The starting design is an antibody Fv that sits against loops and neighboring strands of a DapH/DapD/GlmU-related protein from the Terrabacteria group.

Target sequence: KDELIFEGYTKREPVIIEDRVWIGARCIILPGVTIGKGATVGAGAVVTKDVPPYTVVAGNPAKVVKYKLGNESQNYTQEKLKI

Starting design: VH: EVQLQQSGAELVKPGASVKLSCTASGFTLTEYYVHWVKQRPEKGLEWIGRILPEYSYAKYDPKFQDKATITADTSSNTAYLQLSSLTSEDTAVYYCAGIRDPLDQYWGQGTTLTVSS VL: DIQMTQSPASLSASVGETVTITCRASGNEETVVAWYQQKQGKSPQLLVYNTFFLADGVPSRFSGSGSGTQYSLKINSLQPEDFGSYYCQHLYGPPLTFGGGTKLEIK

In silico complex, binder last:
């Protein structure tokens, strides 16, 4: 019989979500994680580490899958992301 | 002028503790994460940890978790690095850096700590 | 925790040459890196963030790249002001670990 490992979880570290963050549906974000400015968390992601500003993370455990420039540069083409 | 000003050089004995300071002028420290970085010539740069001053929430490299304590006093716009149980391995330059996002960084000038008997 | 193995530890090159400095993340783990330049006696200065993007004011002769667990800083057409030390930094932490550094000397 399987039991939920996190039952009775007592760690009280804050989750910090910075400005202009987008979080997809059904994400799990562990205590103590900071999600940096302008980051995107893909739907269903399990975030266990701090997400750098202007990145996209996805998966379980979440990994960086895409890079953004800052707000002014969000309109940059995908060619910059492949360099 | 916008800057981070660090406290002056320290000469201390092994076994003592020291508290280094990093004061922001021209901007509000609570808008920034404050990082502390150690540099010995033969080891390069080492990340010690960072604090989010608004919440007094610090994170550390495990290597420094029993050596370093990072605090902030938002009323004085100052962050602190306290180092305990000093040994010769703690002799280094220590930098603070206020980072809000990658393109918005301020670095202090560094504080030289010498641990010698 | 991820360690960043930076190479070479030192490098001599002439003005006008192109050089490449690399960092490799340990444990087959992908990350996001920053690159810093440090002139002797000065604080570090950001060159590249998020692996690819130049910080403001950084000349276009600098470029960052990454593939798998390998990350590179390339400097085209070296200039005298490029002399100094270079560090990569792992950003998907904590800890936000630096590489061991590369001292770039002009021949």
């Amino acid at each position: 019989k399987d039991e939920l490992i996190f039952e009775g979880y007592t760690k009280r570290e804050p989750v910090i979500i910075e400005d202009r963050v987008w979080i997809g549906a059904r994400c799990i974000i562990l205590p103590g994680v900071t999600i940096g400015k302008g980051a995107t968390v893909g739907a269903g992601a399990v975030v266990t580490k701090d997400v750098p500003p202007y990145t996209v993370v996805a998966g379980n455990p979440a990994k960086v899958v895409k890079y953004k420039l800052g707000n002014e540069s969000q309109n940059y083409t995908q060619e910059k992301l492949k360099i | 002028e916008v800057q981070l000003q660090q406290s002056g050089a320290e000469l201390v004995k092994p076994g003592a503790s020291v508290k280094l300071s990093c004061t922001a002028s021209g901007f509000t420290l609570t808008e920034y994460y404050v990082h502390w970085v150690k540099q010995r010539p033969e080891k390069g740069l080492e990340w010690i940890g960072r604090i989010l001053p608004e919440y007094s929430y610090a994170k550390y490299d495990p290597k420094f978790q029993d050596k370093a304590t990072i605090t902030a006093d938002t009323s004085s716009n100052t962050a602190y690095l306290q180092l305990s149980s000093l040994t010769s391995e703690d002799t280094a330059v220590y930098y603070c850096a206020g980072i809000r996002d990658p393109l918005d960084q301020y670095w202090g000038q560094g504080t030289t700590l010498t641990v010698s008997s | 925790d991820i360690q960043m193995t930076q190479s070479p530890a030192s490098l001599s090159a002439s003005v006008g040459e192109t050089v490449t400095i690399t960092c490799r993340a340990s444990g087959n783990e992908e990350t996001v890196v920053a690159w810093y330049q440090q002139k002797q006696g000065k604080s570090p200065q950001l060159l590249v963030y998020n692996t690819f993007f130049l910080a403001d004011g950084v000349p276009s002769r600098f470029s960052g790249s990454g593939s798998g667990t390998q990350y590179s800083l390339k400097i085209n057409s070296l200039q005298p002001e490029d002399f100094g030390s270079y560090y990569c930094q792992h950003l998907y932490g904590p800890p936000l670990t630096f590489g061991g550094g590369t001292k770039l000397e002009i021949k």

Every structure and binding outcome here is predicted; nothing is measured. Binder residues carry H: (heavy) or L: (light), target residues have no prefix, and numbering runs sequentially along each chain.

H:Arg50 and H:Lys59 form salt bridges with Asp50, while nearby heavy-chain tyrosines cover Pro14 and Ile16. L:Tyr92 lies across Lys49 to Pro52, Lys63 and Val64, and L:Val32, L:Phe52 and L:Phe53 gather around Tyr67. Each candidate is compared with the incumbent, the best design so far.

Problem: What would you expect from H:Tyr33→His/H:Asp101→Ala? H:Tyr33 hydrogen-bonds to Glu18 and touches Thr34; H:Asp101 rests against Tyr54.

Solution: Expect much stronger binding; this candidate becomes the incumbent. H:His33 only grazes Glu18 and Thr34, and H:Ala101 grazes Pro53 and Tyr54. Removing a charge beside an aromatic ring may lower the cost of shedding water, but neither edit is tested alone.

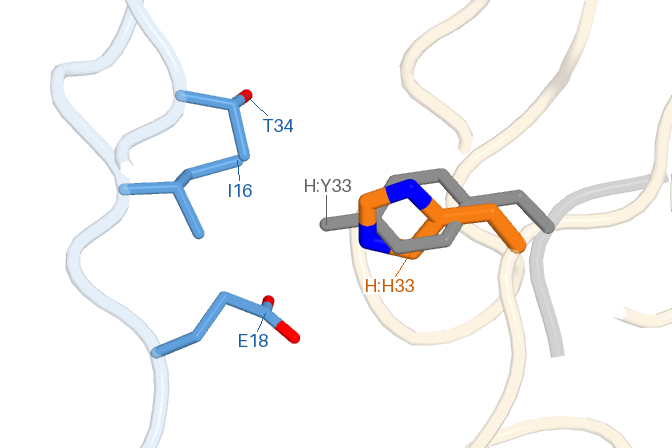
H:Tyr33→His beside Ile16, Glu18 and Thr34, with the old side chain gray, the new one orange and target residues blue. These views use one predicted model apiece and draw its polar contacts as dashes; a bond that most other predictions lack is treated as absent in the text.

Problem: What's the predicted binding verdict on H:Tyr55→Lys/L:Leu91→Val/L:Gly93→Asp? H:Tyr55 covers Ile16, L:Leu91 grazes Pro52, and L:Gly93 shares a backbone hydrogen bond with Asp50.

Solution: Unfavorable: weaker predicted binding. H:Lys55 still meets Ile16, and L:Val91 grazes Pro52. L:Asp93 touches Lys49 and bonds to Asp50's backbone, but brings two negative charges together, a plausible penalty.

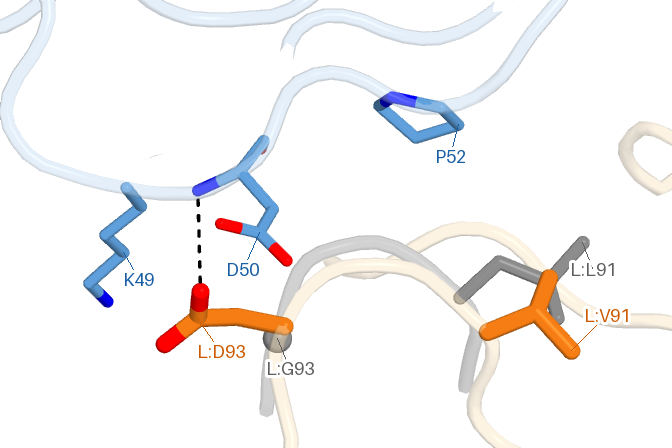
L:Gly93→Asp and L:Leu91→Val near Lys49, Asp50 and Pro52.

Problem: L:Phe53 contacts Tyr67, Lys68 and Leu69, L:Leu91 skims Pro52, and L:Pro94 rests on Asp50. Describe the predicted binding consequence of L:Phe53→Tyr/L:Leu91→Met/L:Pro94→Tyr.

Solution: Decline. The predicted loss is large, with no reliable placement from which to read contacts. Replacing the rigid proline might disturb the loop facing Asp50.

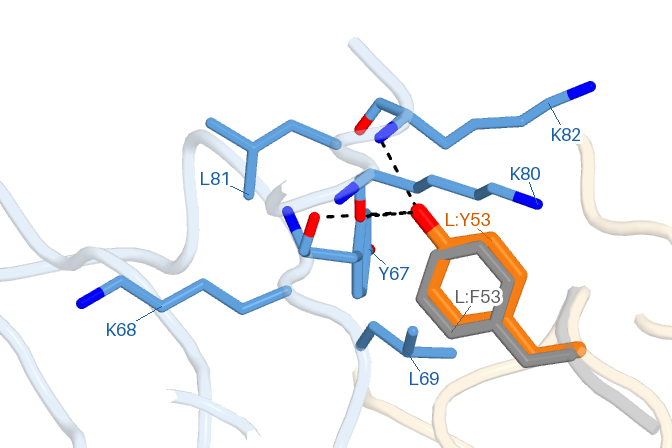
L:Phe53→Tyr with Tyr67, Lys68 and Leu69.

Problem: True or false: L:Phe52→Tyr/L:Leu96→Tyr is predicted to bind less tightly than the incumbent. L:Phe52 touches Tyr67 and Leu81; L:Leu96 has no lasting target contact.

Solution: True, it is predicted to bind less tightly. L:Tyr96 gains a hydrogen bond to Asp50, while L:Tyr52 keeps Tyr67 but loses Leu81. In this setting, the new bond may not repay the lost nonpolar contact.

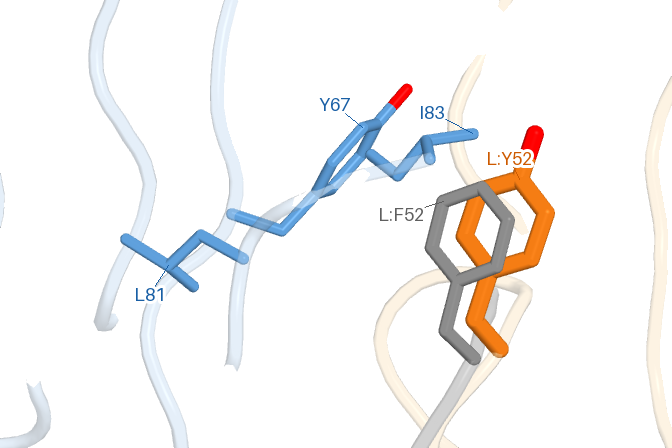
L:Phe52→Tyr with Tyr67, Leu81 and Ile83.

Problem: Which direction does predicted affinity move with H:Leu52→Gln/H:Arg100→Glu/L:Leu91→Thr? H:Leu52 leans on Ile16, H:Arg100 sits near the likewise positive Lys37, and L:Leu91 brushes Pro52.

Solution: Upward, in the prediction, and all three edits carry forward. H:Gln52 hydrogen-bonds to Thr34, and L:Thr91 still brushes Pro52. H:Glu100 lies against Lys37, though also near the acidic Glu18. Relieving repulsion with Lys37 and adding a polar bond may both contribute.

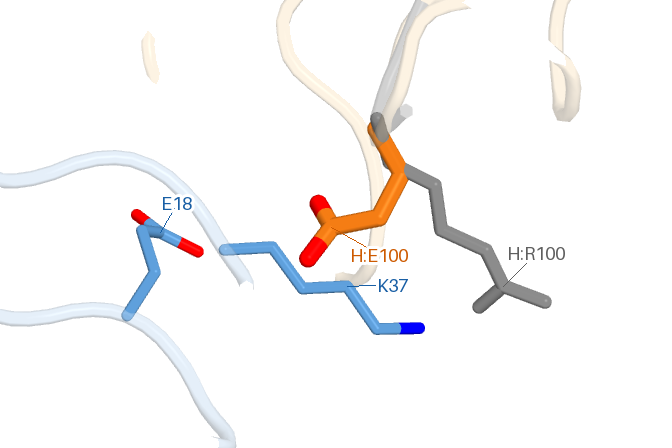
H:Arg100→Glu with Glu18 and Lys37.

Problem: Could you say whether the binder is expected to attach better after H:Glu100→Ala/L:Tyr49→Ala/L:Phe52→Leu? H:Glu100 meets Lys37, framework residue L:Tyr49 touches Leu69 and bonds to Gly70's backbone, and L:Phe52 contacts Tyr67.

Solution: No, it is expected to attach less well. L:Leu52 keeps Tyr67, but H:Ala100 scarcely reaches Lys37 and L:Ala49 has no stable partner. The alanines probably remove useful contact.

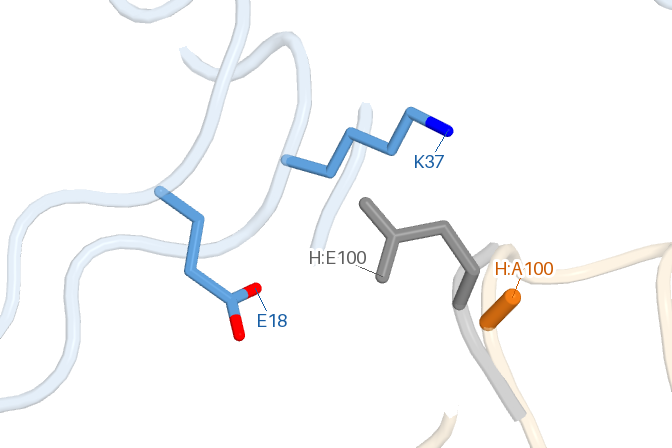
H:Glu100→Ala with Glu18 and Lys37.

Problem: What would you expect from H:Arg50→Tyr/H:Lys59→Pro/L:Tyr92→Phe? Both heavy-chain residues form salt bridges with Asp50. H:Lys59 also bonds to Gly32's backbone, and L:Tyr92 to Ala62's.

Solution: Expect much weaker binding. No dependable bound arrangement emerges, so the reason is inferred: the edits remove both positive partners of Asp50, along with a hydroxyl that may anchor L:Tyr92.

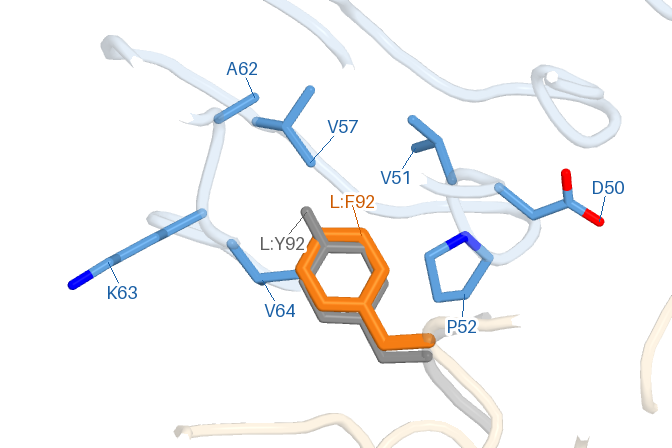
L:Tyr92→Phe among Asp50, Pro52, Ala62 and Val64.

Problem: What's the predicted binding verdict on H:Tyr57→Trp/H:Ala101→Leu/H:Leu103→Asn? H:Tyr57 covers Pro14 and Ile16 and bonds to Gly32's backbone. H:Ala101 touches Tyr54, and H:Leu103 meets Gly70 and Asn71.

Solution: Unfavorable: far weaker predicted binding. H:Trp57 reaches Glu13 but loses the Gly32 bond. H:Leu101 meets Lys37 as H:Glu100 loses its packing there, and H:Asn103 merely skims Glu72. Added bulk seems a poor substitute for these interactions.

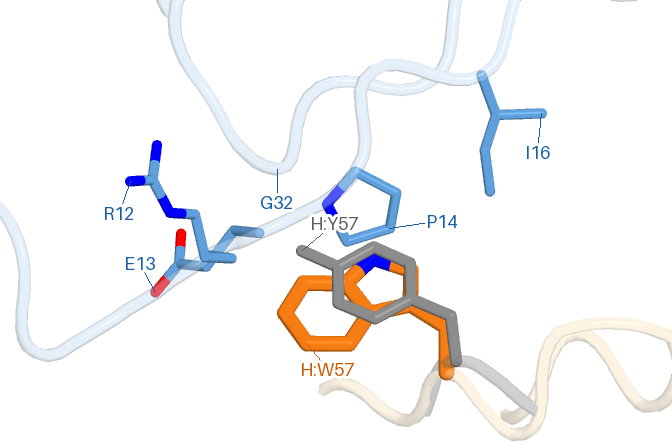
H:Tyr57→Trp with Glu13, Pro14, Ile16 and Gly32.

Problem: H:Pro102 rests on Pro53, L:Phe52 on Tyr67, and L:Leu96 lacks a stable partner. Describe the predicted binding consequence of H:Pro102→Ser/L:Phe52→Tyr/L:Leu96→Tyr.

Solution: Improvement. The predicted gain makes this the incumbent. H:Ser102 only brushes Pro53, L:Tyr52 keeps Tyr67, and L:Tyr96 hydrogen-bonds to Asp50. The same light-chain pair loses in an earlier candidate, so context matters. Serine may relax the heavy-chain loop, but the incumbent has also changed in between, so its effect is not isolated.

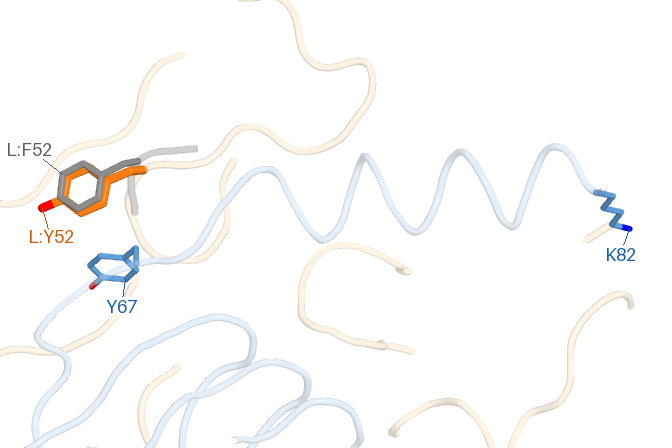
L:Phe52→Tyr with Tyr67 and Lys82.

Problem: True or false: H:Tyr57→Trp/H:Lys59→Arg/L:Tyr52→His is predicted to bind less tightly than the incumbent. H:Tyr57 and H:Lys59 bond to Gly32's backbone, H:Lys59 also pairs with Asp50, and L:Tyr52 meets Tyr67.

Solution: True, modelled binding is weaker. H:Arg59 and L:His52 preserve their predecessors' contacts, whereas H:Trp57 again gains Glu13 and forfeits the Gly32 bond. That recurring loss suggests, without proving, that the H:Tyr57 hydroxyl matters.

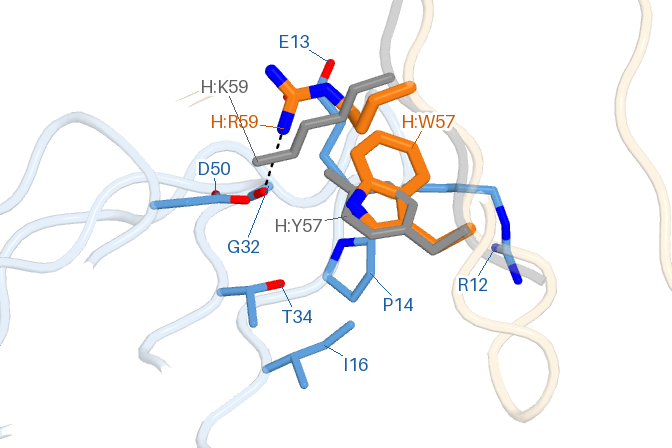
H:Tyr57→Trp and H:Lys59→Arg with Glu13, Pro14, Gly32 and Asp50.

Problem: Which direction does predicted affinity move with H:Glu100→His/H:Ala101→Ser/L:Gly93→Asp? H:Glu100 now forms a salt bridge with Lys37, which H:Ala101 also touches. L:Gly93 grazes Lys49 and Asp50.

Solution: Sharply downward, as computed. H:His100 holds Lys37 by a hydrogen bond instead, and H:Ser101 meets Tyr54. L:Asp93 again puts negative charge beside Asp50, while L:Tyr92 loses its packing against Lys49 and Asp50. Poorer charge matching at both sites is a likely cause.

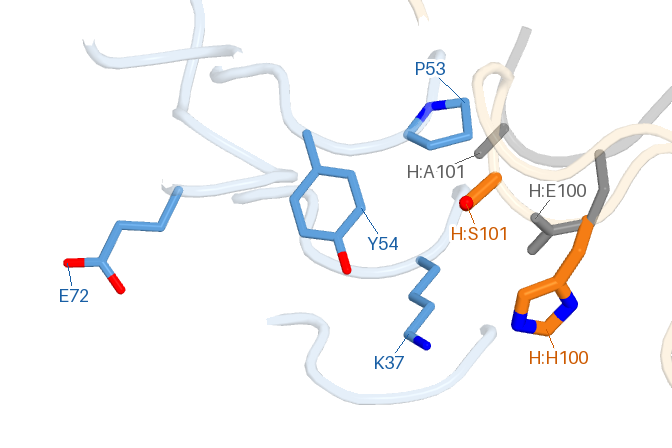
H:Ala101→Ser and H:Glu100→His with Lys37, Pro53 and Tyr54.

Problem: Could you say whether the binder is expected to attach better after H:Lys59→Asn/H:Glu100→Ala/L:Tyr92→Trp? H:Lys59 pairs with Asp50 and H:Glu100 with Lys37, while L:Tyr92 covers the patch around Pro52 and bonds to Ala62's backbone.

Solution: No, it is expected to attach far less well. Both salt bridges vanish and the binder shifts. L:Trp92 covers much of the same patch but bonds to Asp50's backbone instead. The lost charge pairs and larger ring may each contribute.

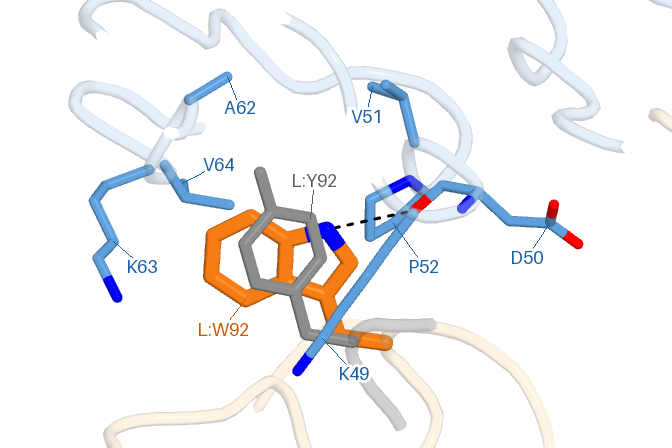
L:Tyr92→Trp among Lys49, Asp50, Pro52, Ala62 and Val64.

Problem: What would you expect from L:Tyr52→Asp/L:Gly93→Arg/L:Pro94→Glu? L:Tyr52 lies against Tyr67, L:Gly93 skims Lys49 and Asp50, and L:Pro94 touches Asp50.

Solution: Expect far weaker binding. The binder's placement is too uncertain to assign contacts. Plausibly, aspartate suits the Tyr67 ring poorly, arginine crowds the loop, and glutamate repels Asp50.

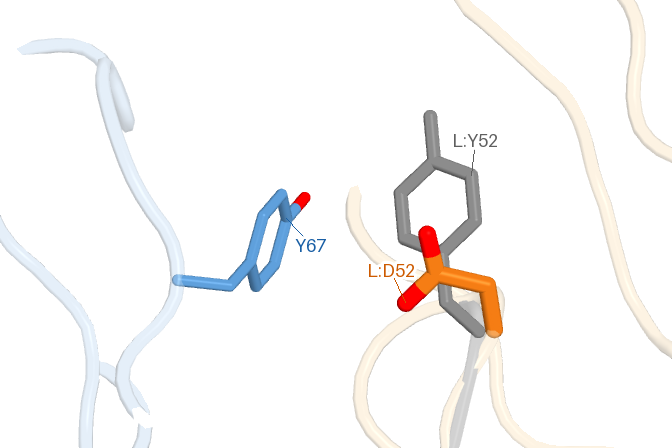
L:Tyr52→Asp beside Tyr67, with the candidate laid onto the earlier design's pose.

Problem: What's the predicted binding verdict on H:Leu103→Ser/L:Asn50→Ser/L:Gly93→Gln? H:Leu103 now has no lasting contact, L:Asn50 bonds to Pro53's backbone and touches Tyr67, and L:Gly93 grazes Lys49 and Asp50.

Solution: Unfavorable: much weaker predicted binding. H:Ser103 stays unengaged, L:Ser50 keeps Tyr67 without the Pro53 bond, and L:Gln93 meets Lys49. The binder shifts, and H:Tyr57 loses Gly32. L:Ser50 may be too short for the bond, and replacing glycine may strain its loop.

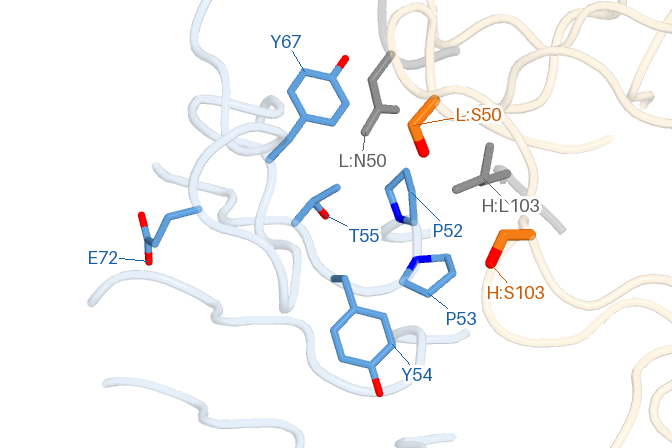
L:Asn50→Ser and H:Leu103→Ser with Pro53, Tyr54, Tyr67 and Glu72.

Problem: H:Ser102 brushes Pro53, L:Val32 contacts Pro52, Val64 and Tyr67, and L:Tyr52 meets Tyr67. Describe the predicted binding consequence of H:Ser102→Ala/L:Val32→Ile/L:Tyr52→Phe.

Solution: Decline. All three positions keep their partners, so their own contacts do not explain the predicted loss. Elsewhere, H:Tyr57 loses packing against Gly32 and L:Tyr92 against Lys63, perhaps reflecting a subtle change in fit.

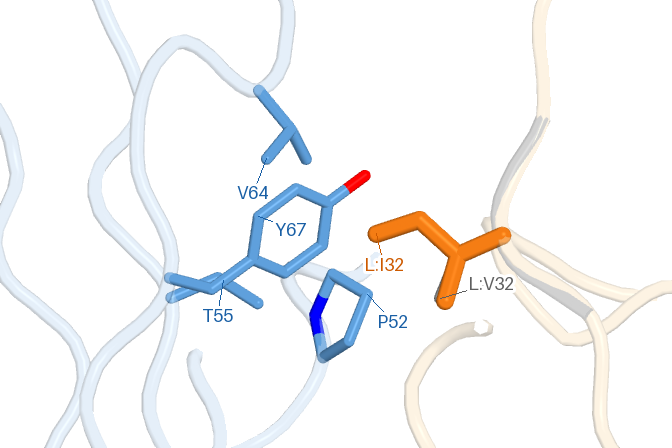
L:Val32→Ile with Pro52, Thr55, Val64 and Tyr67, the old binder laid onto the new pose.

The best design overall carries H:Tyr33→His/H:Leu52→Gln/H:Arg100→Glu/H:Asp101→Ala/H:Pro102→Ser and L:Phe52→Tyr/L:Leu91→Thr/L:Leu96→Tyr. It has a confidently modelled interface and is predicted to bind far better than the start.

Final design: VH: EVQLQQSGAELVKPGASVKLSCTASGFTLTEYHVHWVKQRPEKGLEWIGRIQPEYSYAKYDPKFQDKATITADTSSNTAYLQLSSLTSEDTAVYYCAGIEASLDQYWGQGTTLTVSS VL: DIQMTQSPASLSASVGETVTITCRASGNEETVVAWYQQKQGKSPQLLVYNTYFLADGVPSRFSGSGSGTQYSLKINSLQPEDFGSYYCQHTYGPPYTFGGGTKLEIK

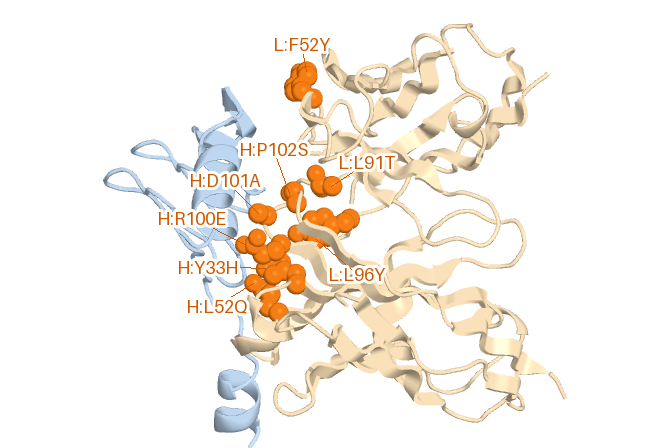
The final complex, with the target pale blue, the binder pale orange and side chains that differ from the start as orange spheres.

The predictions favor matching the target's charges: positive H:Arg50 and H:Lys59 at Asp50, joined by a hydrogen bond from L:Tyr96, and acidic H:Glu100 at Lys37, with a small H:Ala101 alongside. They also favor side chains that both pack and bond to the target's backbone: H:Tyr57 at Gly32, L:Tyr92 at Ala62 and L:Asn50 at Pro53. Polar H:His33 and H:Gln52 hydrogen-bond to Glu18 and Thr34 in the final model, while H:Tyr55 covers Ile16, and compact L:Val32 joins aromatic L:Tyr52 and L:Phe53 around Tyr67.

The predictions disfavor acids beside Asp50, removing the salt bridges, tryptophan in place of H:Tyr57 or L:Tyr92, and replacing L:Gly93 or L:Pro94, which probably shape their loop. Because every candidate combines edits, these preferences are firmer for the combinations than for any single position.